Mutational variants of a nanobody against a BAG domain-containing protein from flowering plants

The target is a BAG domain-containing protein from Mesangiospermae, possibly one domain of the full protein: MRKNSRIQSAHRAISSVTMEVDKLAEQVSAIEKSISSGIKVPEVQITTLIEMLMRQALKLDSISAEGDATSLKNLQGKRVQKCVETLDVLKISNAKVKPVIVTTKWETFDPPRALAQWEIFD
The starting binder is a nanobody, numbered sequentially along the chain shown: EVQLQASGGGFVQPGGSLRLSCAASGSTSSTYAIGWFRQAPGKEREFVSAIEWRGDDISYYADSVKGRFTISRDNSKNTVYLQMNSLRAEDTATYYCAPRHLIYRSSSFDYWGQGTQVTVSS

The predicted pose of the binder on its target:
Amino acid sequence: MRKNSRIQSAHRAISSVTMEVDKLAEQVSAIEKSISSGIKVPEVQITTLIEMLMRQALKLDSISAEGDATSLKNLQGKRVQKCVETLDVLKISNAKVKPVIVTTKWETFDPPRALAQWEIFD
Amino acid sequence: EVQLQASGGGFVQPGGSLRLSCAASGSTSSTYAIGWFRQAPGKEREFVSAIEWRGDDISYYADSVKGRFTISRDNSKNTVYLQMNSLRAEDTATYYCAPRHLIYRSSSFDYWGQGTQVTVSS
């Protein structure tokens, strides 16, 4: 195997991971923005994103990088780690977000007392 | 906290086979993957293989072992196996298994435990 071919293969694999991490990081930012605005997100959305990021971490672990590819691999590894750490903190913050009961009146819906309807008809 | 115990090492001739075992005890609730690493004298530790601990049996391999090593798991026995075939002198090393968790102070895998020696010699 030619040395140049192996270096190019590592760079392509790291580039693929980088593209996926870029997409996942955008989703992390979106979740962070939602929670900081007081909007609760489904917990499964957070845990699924953690799983997807951890898969990228495992892909990176499996790439044997040399030369310049080593610094690129390490950079993406740090990005994944930071994203996962952020999501762990957001999971805690998200759990503390209180439901907005006023926007979902069905949860506070009592049957109307027979005030207007009953008394009017008689 | 998960605790891992590696075993199954030994002496083998080139072209031979060995199967390593990594038995897990304690809680695996925070474990995303279990991985195998190796270290030969005077060399840095290197990634060998990893398997996702939950969900599908998604496996990862270093290029140097692809096609020769197979990782598998048996969750009923809390054990991960590394089947090593077509062994070469360059596979001589102490082999360690380690968990991969969400939160790390290091970049990849924590807790190395005791390793198991694999020696490939004619």
All structures and binding outcomes here are computed, not measured, and experiments could give different answers.

The first variant carries D57G+L102V, in CDR2 and CDR3. Binding after D57G+L102V is predicted to be stronger. Residue 57 has no steady target contact before or after. L102 lies against the target's M54 and V84, whereas the smaller V102 only grazes I50, M54 and V84. Elsewhere, the binder's D56 gains a salt bridge with the target's R55, a favorable pairing of opposite charges that may contribute. Both mutations are carried forward.

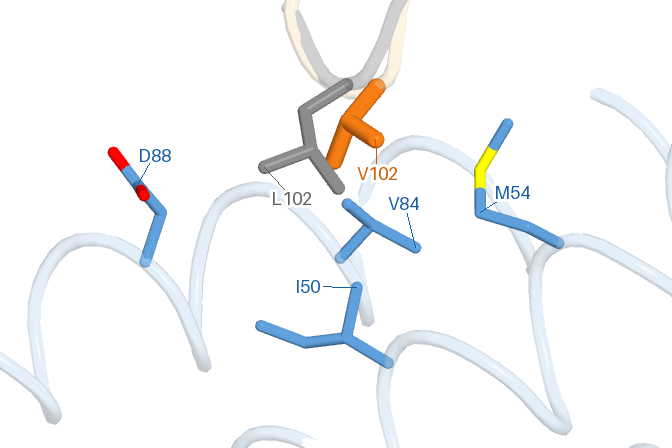
Close-up of L102V, with the old side chain in gray, the new one in orange and the target's I50, M54, V84 and D88 in blue. Here and below, any dashes link polar atoms that lie close in one sampled model; the text counts only contacts that most of the models share.

The next variant carries A33S in CDR1 and R100G in CDR3. If we introduce A33S+R100G, what we will see is looser binding, according to the prediction. S33 keeps A33's contact with the target's L58. R100 forms a salt bridge with the target's D61, while G100 has no side chain to replace it and only brushes L58 and D61. Losing that charge pair is a probable cause, though the pose also shifts. The best design so far is unchanged.

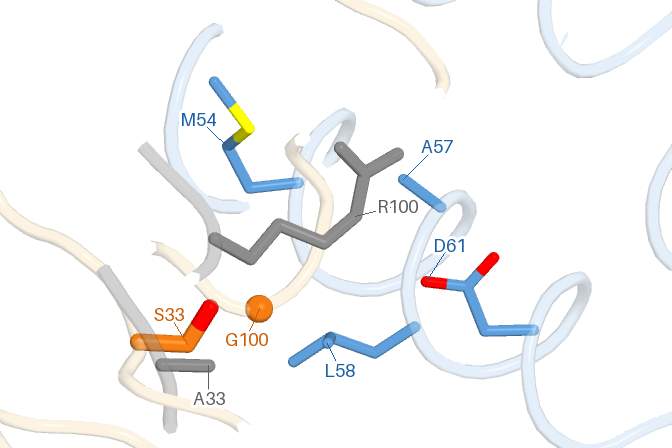
Close-up of R100G and A33S beside the target's M54, A57, L58 and D61.

Three mutations come together next, one in each CDR: Y32I, E52M and R105P. Y32I+E52M+R105P is likely a large setback in predicted binding. Y32 touches the target's M54 and L58, and I32 keeps only M54. M52 gains contact with R55 and L58 but gives up E52's salt bridge with R55, and its lack of charge may be costly there. P105 makes only slight contact with Q81. The shares of the three cannot be separated, and none is kept.

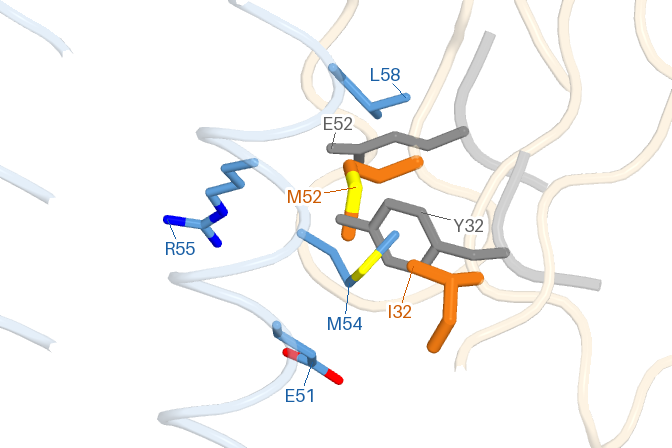
Close-up of Y32I and E52M beside the target's E51, M54, R55 and L58.

The next variant pairs E52D in CDR2 with V102L in CDR3, the latter restoring the starting residue. Once E52D+V102L is made, the binder is expected to grip the target far more loosely than the best design so far does. L102 regains firm contact with the target's M54 and V84, but D52 merely grazes R55 and L58, and the salt bridges from E52 and D56 to R55 are both gone. Aspartate's shorter side chain may explain part of the loss. The variant is set aside.

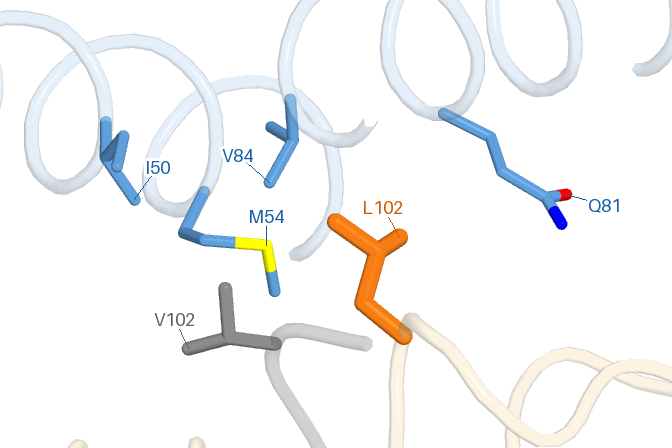
Close-up of V102L beside the target's I50, M54, Q81 and V84.

Y32Q in CDR1 is then combined with I103M in CDR3. Binding after Y32Q+I103M is predicted to be much weaker. Q32 still touches the target's M54 and L58, and its side chain adds a hydrogen bond to the backbone of M54. M103, however, loses I103's contact with D88, and D56 loses its salt bridge with R55. Q32 lacks tyrosine's aromatic ring, which may matter, but the contacts do not fully account for so large a drop. Neither mutation is retained.

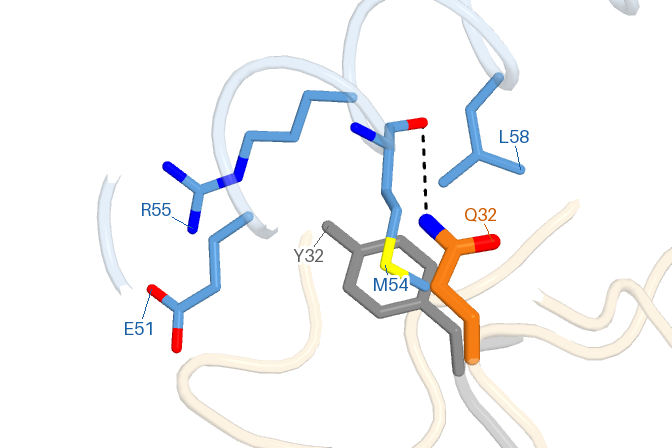
Close-up of Y32Q beside the target's E51, M54, R55 and L58.

R100K and I103K, both in CDR3, form the next variant. If we introduce R100K+I103K, what we will see is looser binding, at least in the model. K100 preserves the positive charge and the salt bridge with the target's D61, and also rests against M54 and L58. K103 finds no steady partner, where I103 touches D88. That lost contact is the likelier cost, since little is missing at position 100. Both positions revert.

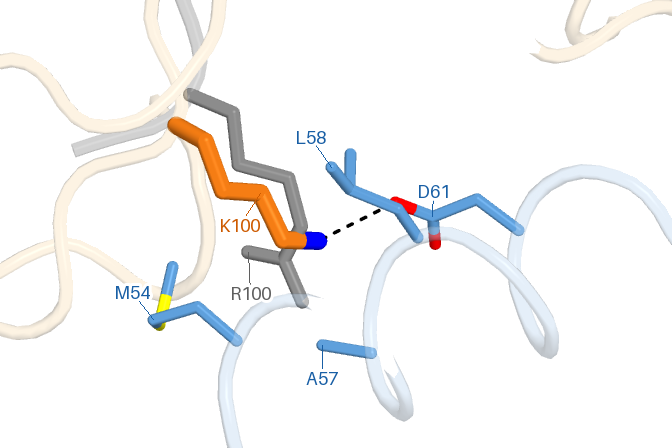
Close-up of R100K beside the target's M54, A57, L58 and D61.

The next variant joins Y32S in CDR1 to R105E in CDR3. Y32S+R105E is likely a large setback in predicted binding. The small S32 leaves only a slight touch on the target's M54, where Y32 covers M54 and L58. E105 places a negative charge close to the target's E85, where repulsion is a plausible penalty. I103 also loses D88. The best design so far stays in place.

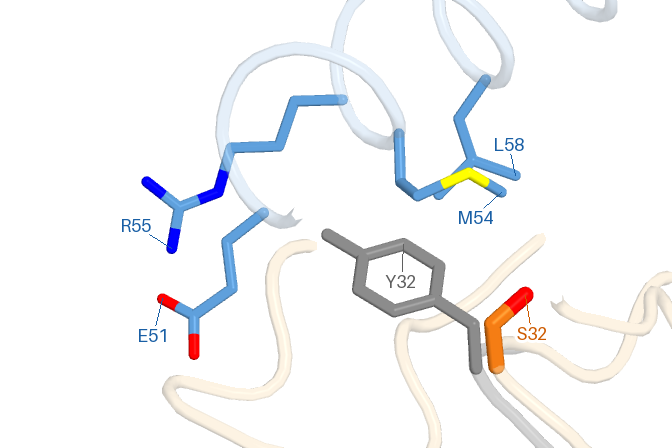
Close-up of Y32S beside the target's E51, M54, R55 and L58.

E52F in CDR2 and R100Y in CDR3 are tried together. Once E52F+R100Y is made, the binder is expected to grip the target more loosely than the best design so far does. Y100 replaces the salt bridge to the target's D61 with a hydrogen bond and touches M54, A57 and L58. F52 contacts E51, M54, R55 and L58 but cannot keep E52's salt bridge with R55, a possible reason for the loss. The pose shifts as well, so the blame stays uncertain. Neither mutation is carried forward.

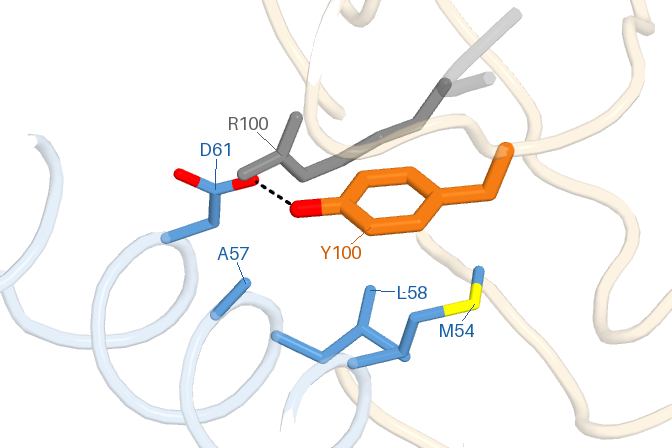
Close-up of R100Y beside the target's M54, A57, L58 and D61.

R100Y appears again, now with I103Y, also in CDR3. Binding after R100Y+I103Y is predicted to be stronger. Y100 touches the target's A57 and L58 and hydrogen-bonds to D61 in place of the salt bridge. Y103 lies against Q81 and E85 and hydrogen-bonds to D88, where I103 has only a packing contact with D88. Tyrosine can offer both a ring and a polar group, which probably suits this mixed surface. Some contacts are lost, including the D56 salt bridge with R55. Both mutations are carried forward.

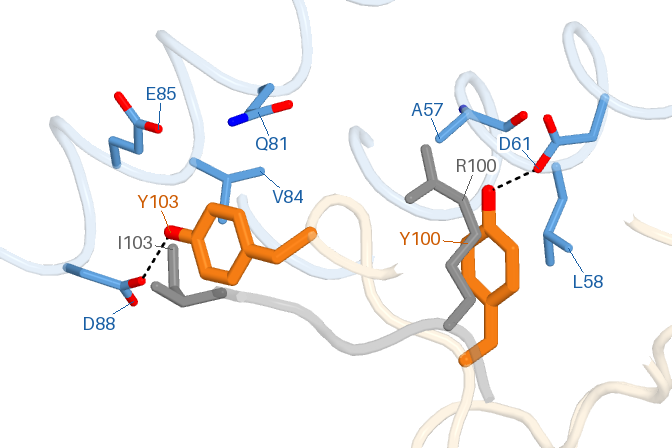
Close-up of R100Y and I103Y beside the target's A57, L58, D61, Q81, V84, E85 and D88.

The next variant carries E52D in CDR2 and Y100M in CDR3. If we introduce E52D+Y100M, what we will see is much looser binding, by the model's estimate. This time D52 keeps the salt bridge with the target's R55. M100 retains L58 but loses A57 and the hydrogen bond to D61, which its nonpolar side chain cannot replace. Y104 gains contacts with M54 and A57, while V102 loses Q81 and V84. The loss at position 100 probably contributes, but E52D is not cleared. The variant is dropped.

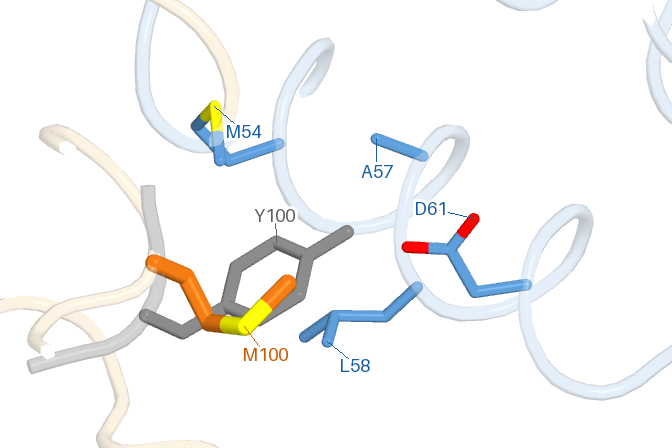
Close-up of Y100M beside the target's M54, A57, L58 and D61.

Y32A in CDR1 is combined with Y100L and Y103W in CDR3. Y32A+Y100L+Y103W is likely a large setback in predicted binding. A32 keeps only E51 of the four target residues Y32 touches (E51, M54, R55 and L58). L100 keeps L58 but loses A57 and the hydrogen bond to D61, and W103 has no steady contact. R105 gains a salt bridge with D88 as the pose shifts. Less side-chain surface at position 32 is one likely cost among several. All three mutations are discarded.

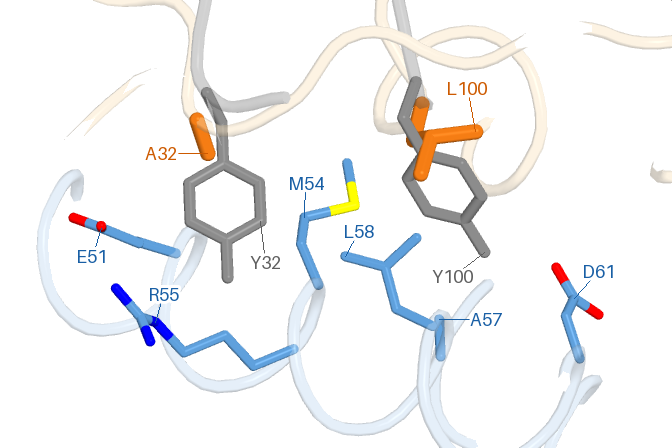
Close-up of Y100L and Y32A beside the target's E51, M54, R55, A57, L58 and D61.

Y100R, which restores the starting residue, is paired with Y104N, also in CDR3. Once Y100R+Y104N is made, the binder is expected to grip the target far more loosely than the best design so far does. R100 regains a salt bridge with the target's D61 and touches M54 and L58. N104 makes no steady contact, whereas Y104 rests against D61 and hydrogen-bonds to it. The smaller asparagine may therefore be the costlier change, though the pair does not prove it. The best design so far remains.

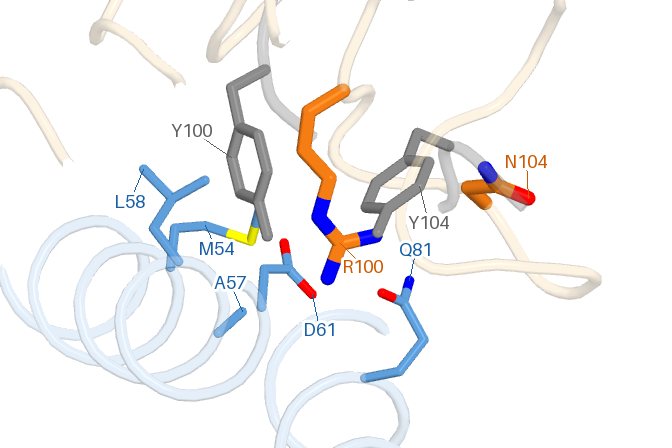
Close-up of Y100R and Y104N beside the target's M54, A57, L58, D61 and Q81.

Three CDR3 mutations follow: Y100W, V102G and Y103T. Binding after Y100W+V102G+Y103T is predicted to be much weaker. W100 keeps every contact of Y100, including the hydrogen bond to the target's D61, and adds M54. G102 and T103 keep only slight contacts, where V102 touches M54, Q81 and V84 and Y103 reaches Q81, E85 and D88. The reduced side chains at 102 and 103 are the likelier cause, although the pose shifts too. None of the three is kept.

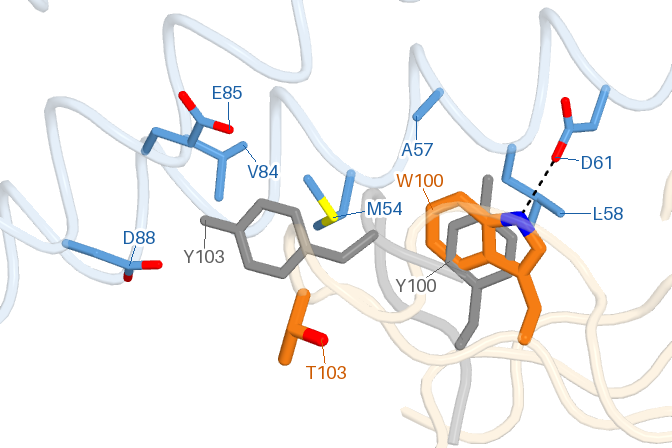
Close-up of Y100W and Y103T beside the target's M54, A57, L58, D61, V84, E85 and D88.

Y100W returns with Y103R and F109Y, all in CDR3. If we introduce Y100W+Y103R+F109Y, what we will see is much looser binding, again as a prediction. W100 holds its contacts and adds the target's M54. R103 forms a salt bridge with D88 but gives up Q81 and E85, and residue 109 has no steady contact either way. Y104 also loses its hydrogen bond to D61. These exchanges do not clearly explain so large a loss. The variant is not adopted.

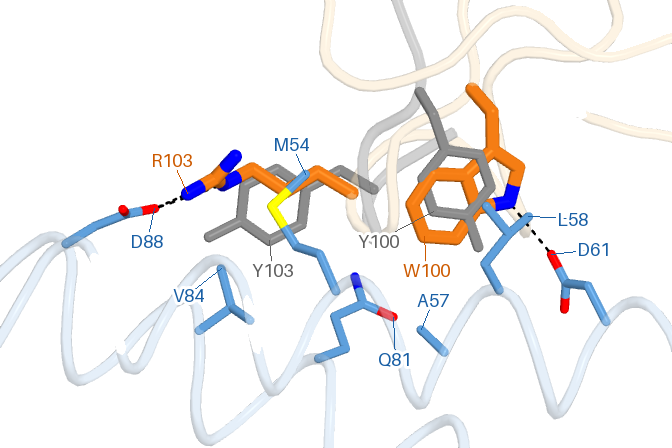
Close-up of Y100W and Y103R beside the target's M54, A57, L58, D61, Q81, V84 and D88.

V102I, Y103N and Y104D change three neighboring CDR3 residues. V102I+Y103N+Y104D is likely a large setback in predicted binding. I102 touches the target's I50 instead of M54, Q81 and V84. N103 only skims D88, and D104 has no steady contact, where Y104 engages D61. A negative charge at 104 is a poor match for the acidic D61, which may add to the loss. The best design so far is again unchanged.

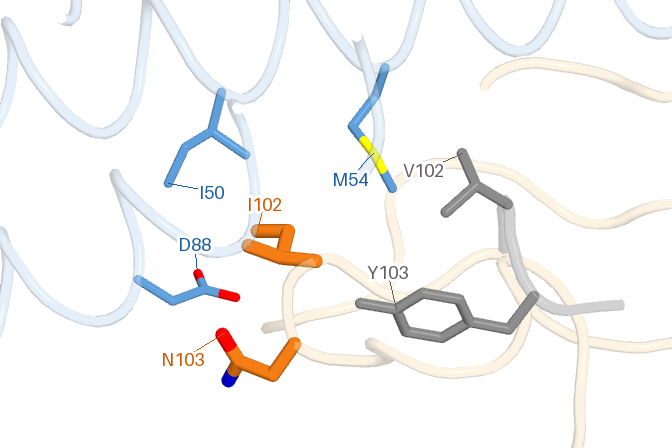
Close-up of V102I and Y103N, with the old binder laid onto the new pose, beside the target's I50, M54 and D88.

The next variant carries H101T, Y104W and S107R, all in CDR3. Once H101T+Y104W+S107R is made, the binder is expected to grip the target more tightly than the best design so far does. W104 gives up Y104's contacts with the target's D61 and lies against M54 and A57 instead, where its large aromatic side chain probably helps. T101 only grazes M54, and residue 107 has no steady contact before or after. The pose shifts, and A33 regains L58. All three mutations are carried forward, their separate shares unknown.

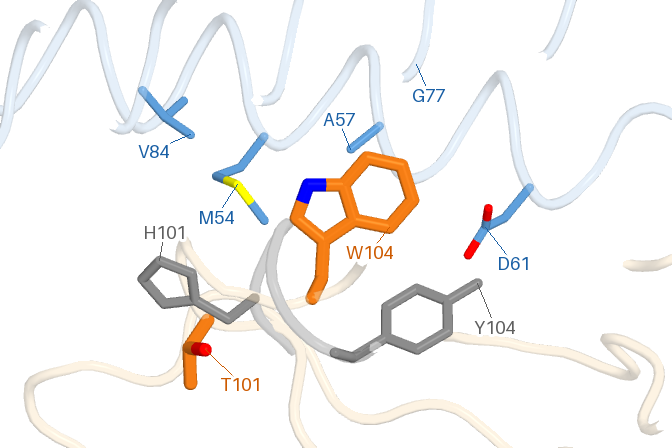
Close-up of Y104W and H101T beside the target's M54, A57, D61, G77 and V84.

V102G is tried again in CDR3, now with R107S, which restores the starting residue. Binding after V102G+R107S is predicted to be much weaker. V102 lies against the target's V84, while G102 only grazes M54 and Q81. Residue 107 touches nothing steadily in either form, so the missing side chain at 102 is the likelier cause. A33 loses L58, F47 loses S62, and R105 loses its hydrogen bond to N74. Neither mutation is kept.

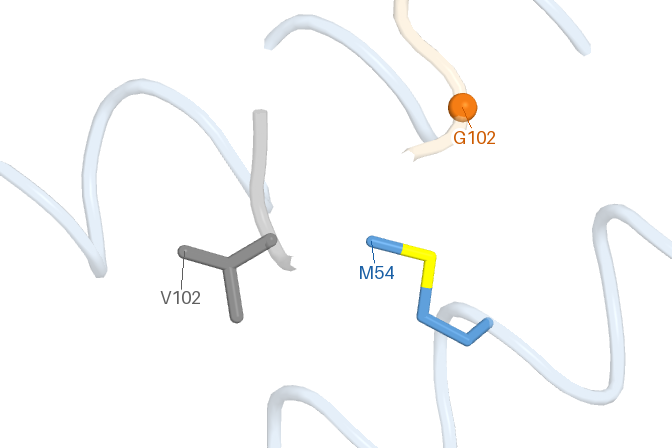
Close-up of V102G, with the old binder laid onto the new pose, beside the target's M54.

The best design overall is therefore the one with H101T+Y104W+S107R added to D57G+L102V and R100Y+I103Y. Its predicted binding is far stronger than the starting design's, and the model is confident in its interface.
The final sequence is: EVQLQASGGGFVQPGGSLRLSCAASGSTSSTYAIGWFRQAPGKEREFVSAIEWRGDGISYYADSVKGRFTISRDNSKNTVYLQMNSLRAEDTATYYCAPYTVYWRSRSFDYWGQGTQVTVSS

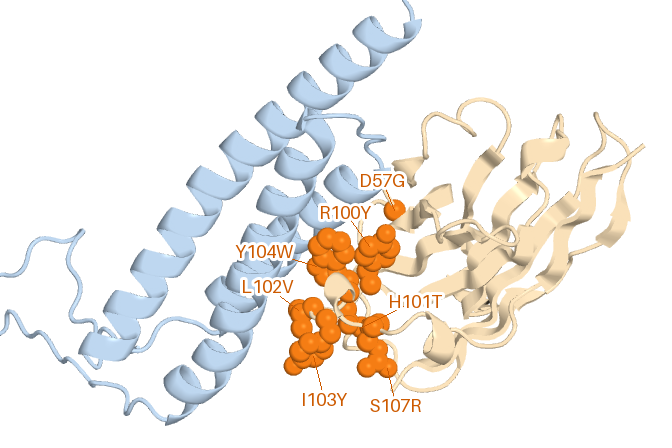
The whole final complex, with the target in pale blue, the binder in pale orange and the side chains that differ from the start as orange spheres.

Taken together, the predictions favor a binder that covers the target's helical surface around M54, A57 and L58 while answering the charges at its edges. At position 32 they favor tyrosine, which touches I50, E51 and M54 in the final model; isoleucine, glutamine, serine and alanine all appear in losing variants, though never alone. At 52 they favor glutamate, paired with R55. Aspartate, methionine and phenylalanine all fare worse in company, even when aspartate keeps the salt bridge.

Position 100 wants a side chain that reaches L58 and satisfies D61. Tyrosine does both in the final design, arginine serves the earlier ones, and glycine, leucine and methionine lose the polar link. Tryptophan keeps it, so its losses remain unexplained. Position 102 favors a compact nonpolar valine, and glycine is best avoided. At 104 a large aromatic residue is favored, tryptophan above all, over asparagine or aspartate. Tyrosine at 103 arrives with a predicted gain, but it has no steady contact in the final model, so its role is less certain. R105 contacts N74, G77, K78 and Q81 there, and an acidic residue at 105 risks repulsion from E85.